User: A tyrosine on a target helix, touched by all three heavy-chain CDRs of an antibody Fv, marks this site. The target is a polymerase nucleotidyl transferase domain-containing protein from Caldiarchaeum subterraneum.

Target: MREARRRREIFQNLQHYLQKIKEAVKQLDNEARLYLFGSAARGDHIYASDVDILIVTKLHPAHVIAYLRELGFDEPFEFHVAWGERAEMYLKSADKIVEL

Starting Fv: VH: EVQLVESGAEVKKPGASVKVSCKASGYNFSVQHMHWVRQAPGQRLEWMGWIYPLAGIIKYSQKFQDRVTITRDTSASTAYMELSSLRSEDTAIYYCARAGTFKFGPDTSPLFGYFEYWGQGTLVTVSS VL: QSALTQPASVSGSPGQSITISCTGTSSDIGSNGYVSWFQQHPGKAPKLMLYDVSKRPSGVSSRFSGSKSGNTASLTISGLQAEDEADYYCSSKASNNLYVFGGGTKLTVL

Predicted structure:
Amino acid sequence: MREARRRREIFQNLQHYLQKIKEAVKQLDNEARLYLFGSAARGDHIYASDVDILIVTKLHPAHVIAYLRELGFDEPFEFHVAWGERAEMYLKSADKIVEL
Amino acid sequence: EVQLVESGAEVKKPGASVKVSCKASGYNFSVQHMHWVRQAPGQRLEWMGWIYPLAGIIKYSQKFQDRVTITRDTSASTAYMELSSLRSEDTAIYYCARAGTFKFGPDTSPLFGYFEYWGQGTLVTVSS
Amino acid sequence: QSALTQPASVSGSPGQSITISCTGTSSDIGSNGYVSWFQQHPGKAPKLMLYDVSKRPSGVSSRFSGSKSGNTASLTISGLQAEDEADYYCSSKASNNLYVFGGGTKLTVL
Repeated sequence: MREARRRREIFQNLQHYLQKIKEAVKQLDNEARLYLFGSAARGDHIYASDVDILIVTKLHPAHVIAYLRELGFDEPFEFHVAWGERAEMYLKSADKIVEL
Repeated sequence: EVQLVESGAEVKKPGASVKVSCKASGYNFSVQHMHWVRQAPGQRLEWMGWIYPLAGIIKYSQKFQDRVTITRDTSASTAYMELSSLRSEDTAIYYCARAGTFKFGPDTSPLFGYFEYWGQGTLVTVSS
Repeated sequence: QSALTQPASVSGSPGQSITISCTGTSSDIGSNGYVSWFQQHPGKAPKLMLYDVSKRPSGVSSRFSGSKSGNTASLTISGLQAEDEADYYCSSKASNNLYVFGGGTKLTVL
């Protein structure tokens, strides 16, 4: 019951939580760039969907993800942390991408 | 409950270095920013820098970046601030401070930018 | 390093209201909501009284309120009491992730 309510709250206010994620990541790396992709970027997501976020930063992926999880950004958020060529591969392969 | 306990007062001569410790308890030290702030007698608070302990990510204020070194020991839940080439104007109380706890939810409050928890302060006196 | 501007001192009588201003630039106050206020009694660490301009931590009296207009934040203390006599500091997180404090205001309760 509490998890279903939390998930509904997140999807109903998605832009608010995306801005909080951006604020959190920018605290660690002010030069980081964040992108929404996958079903949420296409506008065809449902409450069971993941919210896929690309974070372009030189910081170690595990540290960024642990930081965000500690702030409460766990499910439904899926974080993909990359830099350089790997980040470019995400950007090129995505069907739809929206910079946050 | 969150507690920050700093090392004891120090007396130093000009040109020396001082290293102040801040032992944290009551929360997960590794995943919260720790800040250092100083206050000379009768003067304003001055922000010196922060560390994010898990990754060792550090930001220094421009004023102190040439003389301050912030480190941590995550296994001891302890942050350190070392100030080198001490001068008489470095006589001050040195505080460690942690930001307030973010409350996940619809609240529009900022994640950071305020210091809810403070150490008791460490007096460093620099005199010849 | 930039600093926020506060009056050096203010005074009031018990029961009165007083306001302390904190003025910065658009990059440290005007464009964000990271303004905080601290009370500091002699020999003590600062105590957070307000954050996010106007929000009170648990345990802080509703006599303490805050506001912001343009590049100026304000702390208002109503129903002034003797224990309110202290130094008061504002702070902000500047837009470049740097932290700044005001010069402090000495409140005297007469």

How are changes judged?

Advisor: Structures and outcomes alike are inferred from computed predictions, not measured. Each design is compared with the reference, the best so far. HC and LC mark the antibody's heavy and light chains, and unprefixed residues are the target's. Numbering is sequential along each chain.

User: What does HC F102Y/F104L/S109V do?

Advisor: HC Phe102 starts against Lys20, Leu71 and Phe73, and HC Phe104 among Arg6, Ile10, Tyr17, Gly72 and Phe73. The HC Ser109 backbone hydrogen-bonds to Lys20. The result is a large predicted loss. The antibody cannot be placed reliably, so contacts offer no explanation.

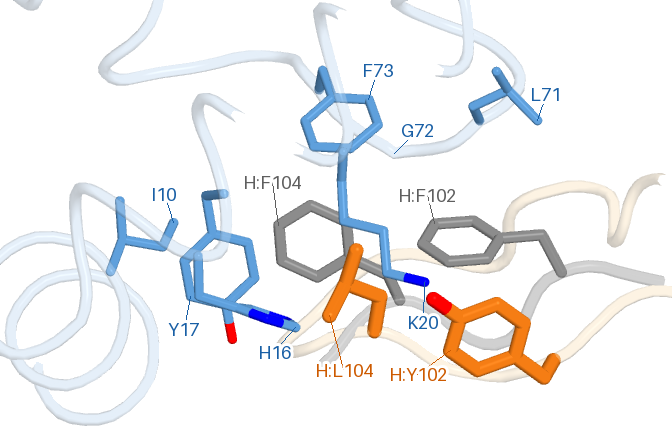
HC F104L/F102Y overlaid on the reference pose near Tyr17, Leu71 and Phe73, with old side chains gray, new ones orange and target residues blue. Only one of the repeated predictions is pictured each time, with dashes for its possible hydrogen bonds; the text counts only contacts that most of the models share.

User: And HC Y52M?

Advisor: HC Tyr52, in CDR-H2, rests on Leu28 and that helical tyrosine, Tyr67. A predicted gain makes this the reference. Methionine keeps both partners, while HC Asn28 gains a hydrogen bond to Glu70 and HC His33 one to the Gln27 backbone, though two bonds to Glu23 disappear. A flexible nonpolar side chain may let neighboring loops settle better.

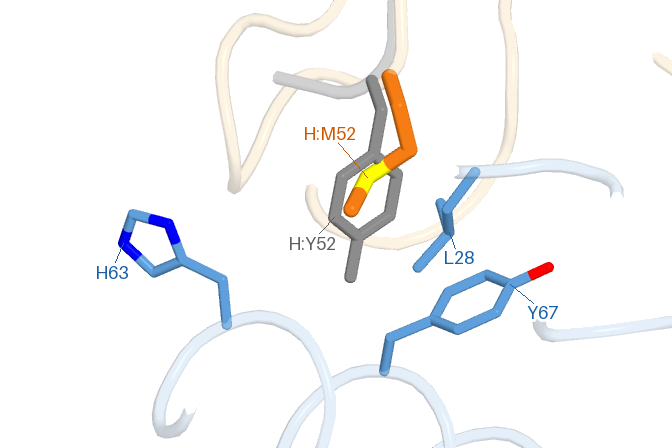
HC Y52M beside Leu28, His63 and Tyr67.

User: What about HC F102D with LC Y34T/S95N?

Advisor: HC Phe102 covers Leu71 and Phe73, LC Tyr34 grazes Glu23 and Gln27, and the LC Ser95 backbone bonds to Asn30. The predicted loss is large. None of the replacements holds a contact, and HC Phe104 loses three partners. Charge beside a hydrophobic patch may be costly, but the LC changes could also contribute.

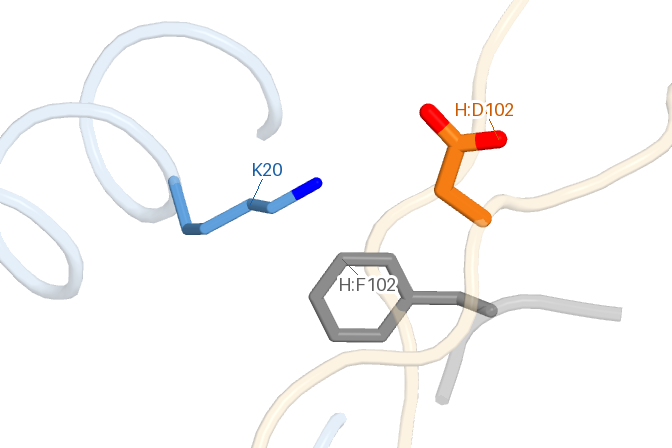
HC F102D near Lys20, with the reference overlaid on the new pose.

User: How does HC H33Q/M52F/F112L fare?

Advisor: HC His33 bonds to the Gln27 backbone, HC Met52 meets Leu28 and Tyr67, and HC Phe112 lies along Glu23, Ala24 and Gln27. Together the changes give a predicted loss. The first two positions keep their partners, while HC Leu112 moves to Leu71. That shift, or a rigid ring replacing methionine, may be responsible.

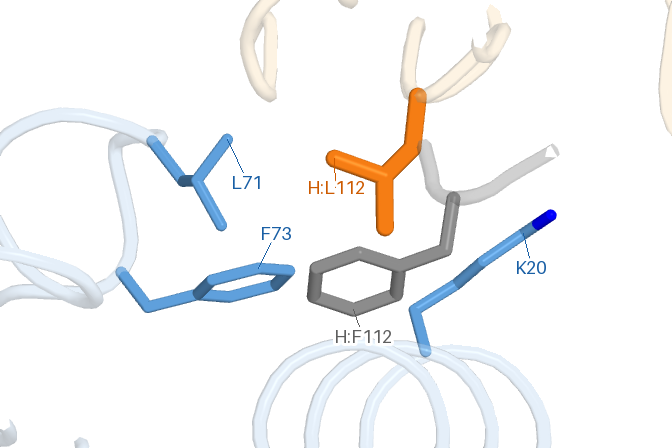
HC F112L near Lys20, Leu71 and Phe73, with the reference overlaid on the new pose.

User: What happens with HC Q32R?

Advisor: HC Gln32, in CDR-H1, only brushes Leu71. The prediction is essentially unchanged, so the reference stays. Arginine also just skims Leu71, apparently finding no partner for its charge.

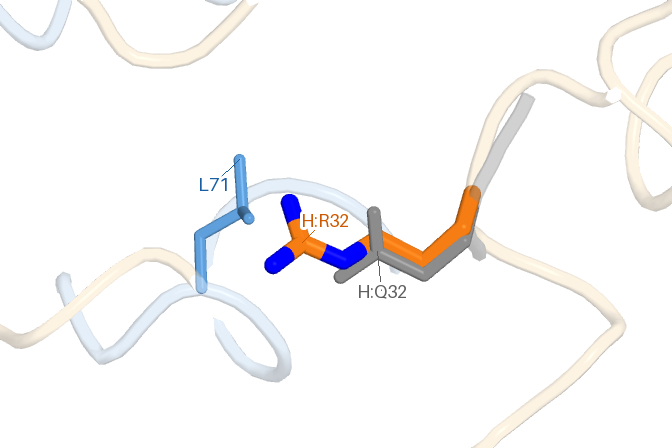
HC Q32R beside Leu71.

User: And HC Q32R/H33L with LC N96Y?

Advisor: HC Gln32 brushes Leu71, HC His33 touches Gln27 and bonds to its backbone, and LC Asn96 scarcely reaches Asn30. This design brings a predicted gain and becomes the reference. HC Arg32 now lies against Glu70 and Leu71, and HC Leu33 against Gln27. LC Tyr96 covers Lys26 and Asn30, its backbone bonding to Gln27. Broader packing probably helps. Arginine alone does little, so the other changes or the combination seem to matter.

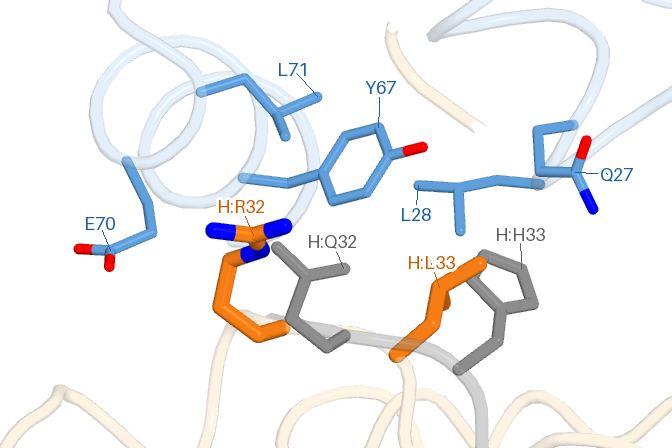
HC H33L/Q32R among Gln27, Leu28, Tyr67, Glu70 and Leu71.

User: What does HC S109E do?

Advisor: HC Ser109, in CDR-H3, has only a glancing contact with Lys20. Neither gain nor loss is predicted. Glutamate finds no lasting partner, so the opposite charges evidently do not pair.

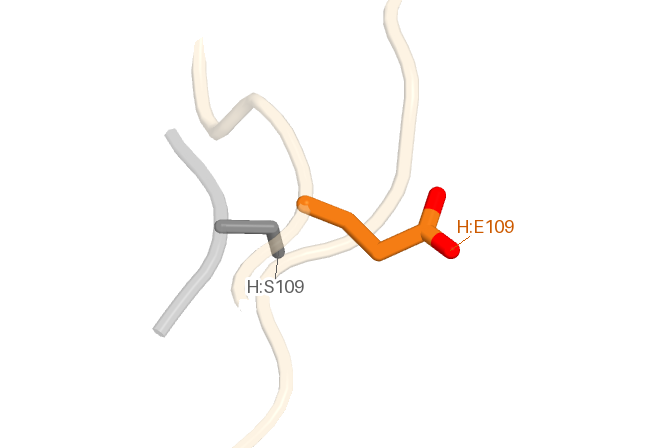
HC S109E, with no target residue close enough to draw.

User: What about HC V31I/R32K with LC Y34M?

Advisor: HC Val31 touches Ala66 and Glu70, HC Arg32 touches Glu70 and Leu71, and LC Tyr34 hydrogen-bonds to Lys20 and Glu23. A predicted loss follows. Isoleucine keeps only Glu70, while lysine and methionine disengage. The missing tyrosine hydroxyl and lysine's shorter reach are both plausible causes.

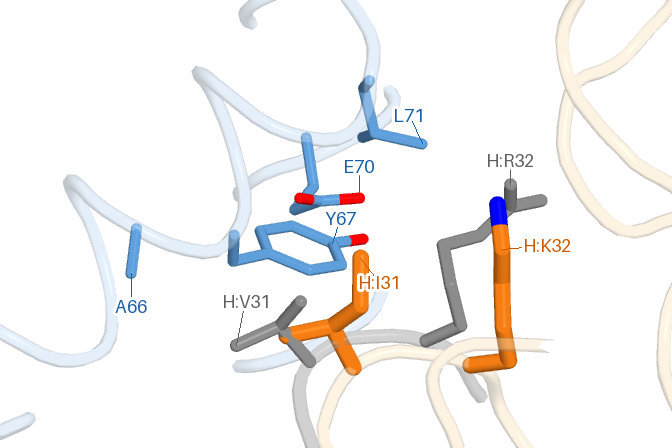
HC V31I/R32K beside Ala66, Tyr67, Glu70 and Leu71.

User: And HC R32K/F104I/F112I?

Advisor: HC Arg32 meets Glu70 and Leu71, HC Phe104 fills the pocket around Ile10 and Tyr17, and HC Phe112 spans Glu23, Ala24 and Gln27. This comes out as a predicted loss. Lysine hardly reaches Glu70, HC Ile104 loses Arg6, and HC Ile112 keeps only Glu23. Smaller side chains probably cover less surface, though their effects cannot be separated.

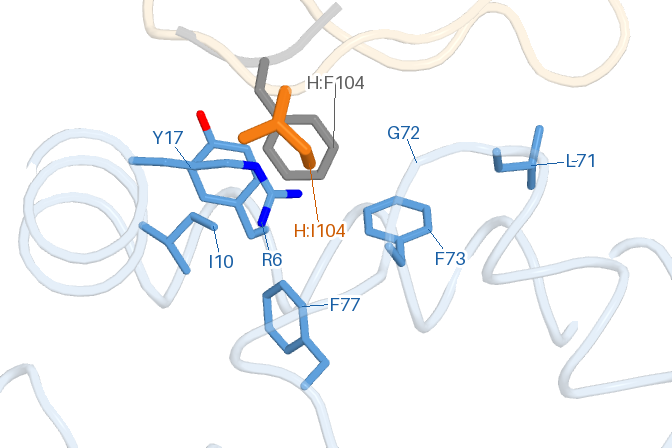
HC F104I among Arg6, Ile10, Tyr17, Gly72 and Phe73.

User: How does HC R32Q with LC A94P/Y96N compare?

Advisor: HC Arg32 contacts Glu70 and Leu71, LC Ala94 has no stable partner, and LC Tyr96 meets Lys26, Gln27 and Asn30. The prediction is about level, and the reference stands. Glutamine grazes Glu70, proline stays clear, and LC Asn96 hydrogen-bonds with all three of tyrosine's partners. Since two earlier changes are undone without evident cost, the retained HC Leu33 may underlie that earlier gain, although the proline clouds the comparison.

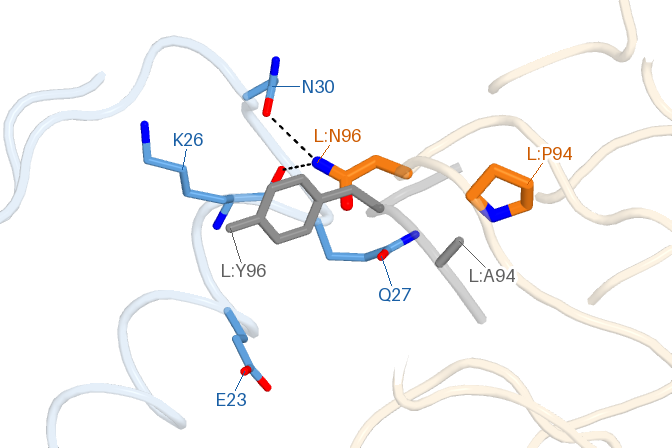
LC Y96N/A94P near Glu23, Lys26, Gln27 and Asn30.

User: What of HC N28K/F104L with LC Y99R?

Advisor: HC Asn28 skims Glu70, HC Phe104 occupies its pocket, and LC Tyr99 hydrogen-bonds to Gln27. The design shows a predicted loss. Lysine settles against Glu70, but leucine misses Gly72 and Phe73, and neither LC Arg99 nor LC Lys93 bonds to Gln27. An underfilled pocket or the lost bonds could explain it.

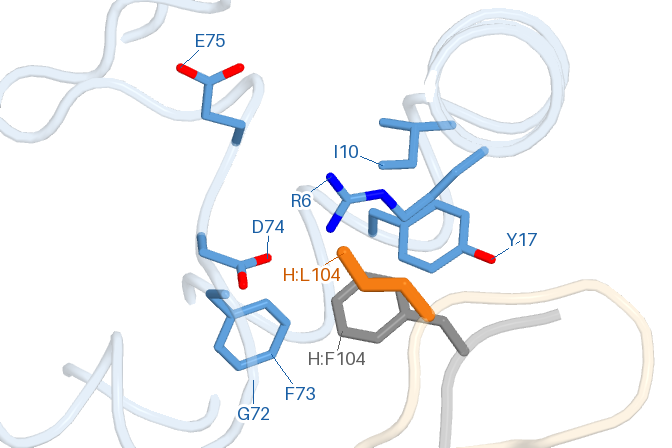
HC F104L near Arg6, Ile10, Tyr17, Gly72 and Phe73.

User: And HC R32K/G105R/F112L?

Advisor: HC Arg32 rests on Glu70 and Leu71, the HC Gly105 backbone bonds to Tyr17, and HC Phe112 lines the helix around Ala24. The changes add up to a predicted loss. Lysine forms a salt bridge with Glu70, but HC Arg105 loses the backbone bond and HC Leu112 leaves the target. A disturbed CDR-H3 seems to outweigh the new charge pair.

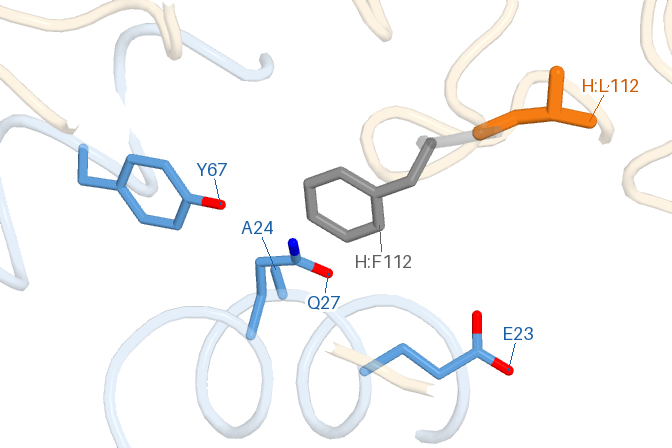
HC F112L beside Glu23, Ala24, Gln27 and Tyr67.

User: What does HC L54F do?

Advisor: HC Leu54, in CDR-H2, leans on His63. This single change causes a large predicted loss. Phenylalanine still meets His63, but LC Tyr34 loses its bond to Lys20 and LC Tyr99 its bond to Gln27. The bulkier ring may tilt the antibody, though the contacts hardly explain so large an effect.

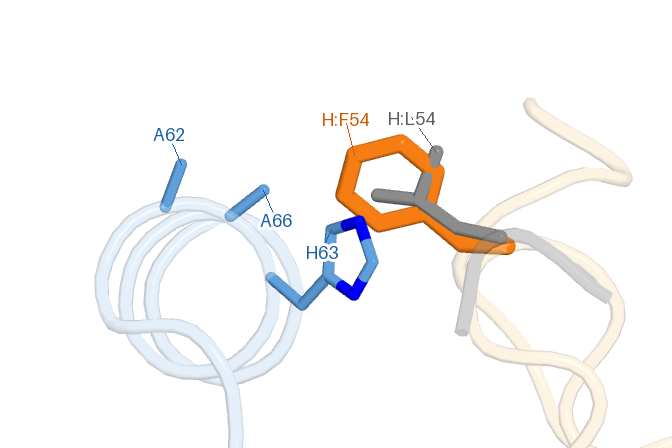
HC L54F beside Ala62, His63 and Ala66.

User: How about HC W50S/F104Y/P110E?

Advisor: HC Trp50 covers Gln27 and Leu28, HC Phe104 sits in its pocket, and HC Pro110 grazes Lys20. Here the predicted loss is large. No dependable pose emerges, so the new contacts are unknown. Removing tryptophan's broad face or burying a hydroxyl might hurt, as might loosening the loop.

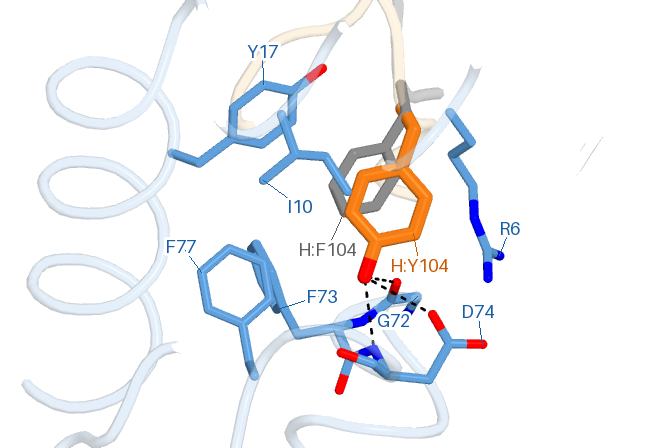
HC F104Y among Arg6, Ile10, Tyr17 and Phe73.

User: And HC T101Q/L111P/F112E?

Advisor: HC Thr101 has no regular partner, HC Leu111 touches Lys20, Ala24 and Phe73, and HC Phe112 touches Glu23, Ala24 and Gln27. The outcome is a predicted gain, and this becomes the reference. HC Gln101 brushes Glu70, HC Pro111 fits against Glu23, Ala24 and Leu71, and HC Glu112 lies on Gln27 while hydrogen-bonding to Tyr67. Proline may steady the loop, and glutamate accepts a bond that leucine and isoleucine side chains cannot, but no change is isolated.

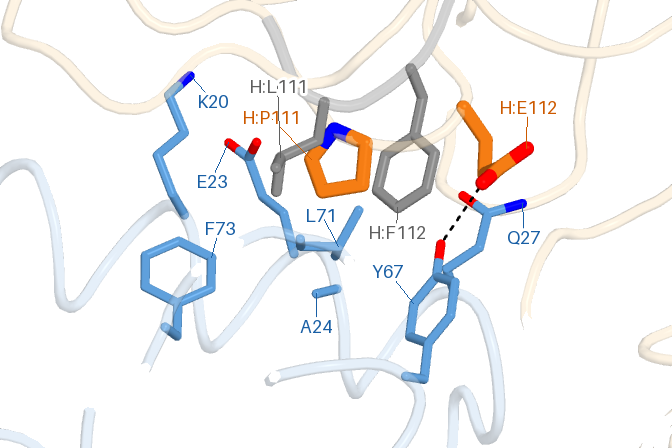
HC L111P/F112E among Glu23, Ala24, Gln27, Tyr67 and Leu71.

User: What happens with LC N97E?

Advisor: LC Asn97, in CDR-L3, bonds to the side chain and backbone of Gln27. The prediction barely moves, leaving the reference in place. Glutamate keeps neither bond, which suggests that Gln27's other partners suffice.

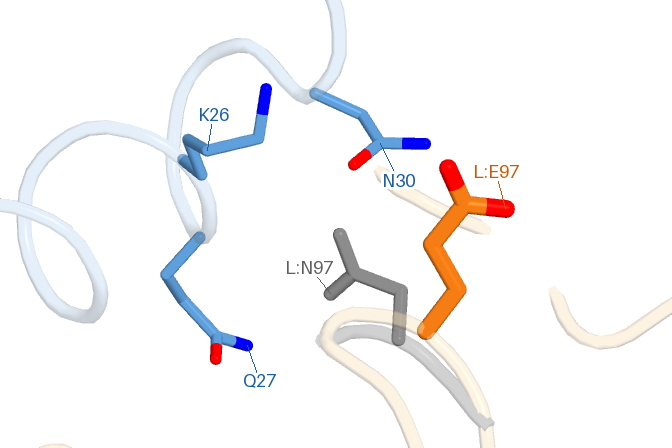
LC N97E near Lys26, Gln27 and Asn30.

User: And HC F102A?

Advisor: HC Phe102 lies against Lys20, Leu71 and Phe73. There is no clear predicted gain or loss. Alanine gives up those contacts, so the ring appears dispensable here. The earlier losses involving this position may therefore reflect the polar replacements, their companion changes or the different surrounding loop.

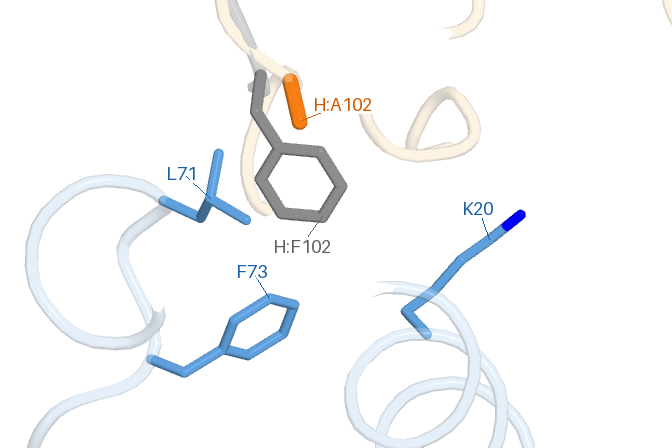
HC F102A beside Lys20, Leu71 and Phe73.

User: Which design is best overall?

Advisor: The one carrying HC Q32R/H33L/Y52M/T101Q/L111P/F112E and LC N96Y. It shows a large predicted gain over the start, with a confidently modelled interface.

Its sequence: VH: EVQLVESGAEVKKPGASVKVSCKASGYNFSVRLMHWVRQAPGQRLEWMGWIMPLAGIIKYSQKFQDRVTITRDTSASTAYMELSSLRSEDTAIYYCARAGQFKFGPDTSPPEGYFEYWGQGTLVTVSS VL: QSALTQPASVSGSPGQSITISCTGTSSDIGSNGYVSWFQQHPGKAPKLMLYDVSKRPSGVSSRFSGSKSGNTASLTISGLQAEDEADYYCSSKASYNLYVFGGGTKLTVL

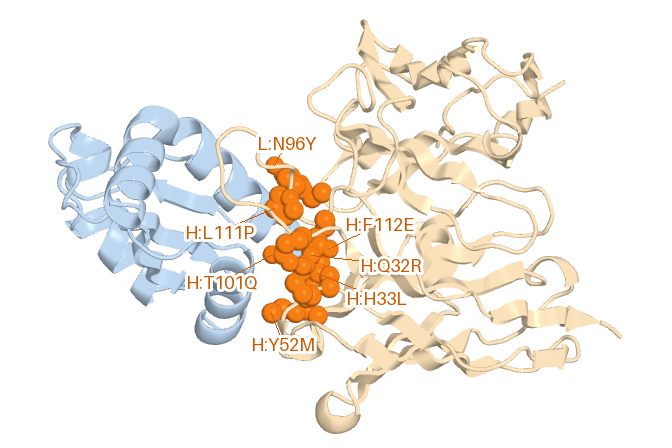
The whole final complex, with the target pale blue, the antibody pale orange and side chains that differ from the start as orange spheres.

User: What does this target want from a binder?

Advisor: The predictions favor phenylalanine at HC 104, filling the pocket of Arg6, Ile10, Tyr17, Gly72 and Phe73, with HC Gly105 bonding alongside through its backbone. Every design replacing either shows a predicted loss, though always with other changes present.

Around Tyr67 and His63, they favor medium-sized nonpolar side chains. Single changes support methionine at HC 52 and leucine at HC 54, while the case for leucine at HC 33 is indirect. Between Ala24 and Tyr67, they favor HC Pro111 for packing and HC Glu112 as a hydrogen-bond acceptor, as a set with HC Gln101. HC Trp50, LC Tyr34 and LC Tyr99 look worth keeping, on evidence from combined changes only.

The predictions argue against aromatic rings at HC 52 and 54 and, less directly, against aspartate at HC 102, lysine at HC 32, and leucine or isoleucine at HC 112. Yet they tolerate losing the contacts of HC Phe102 or LC Asn97, so touching this target does not by itself make a side chain necessary.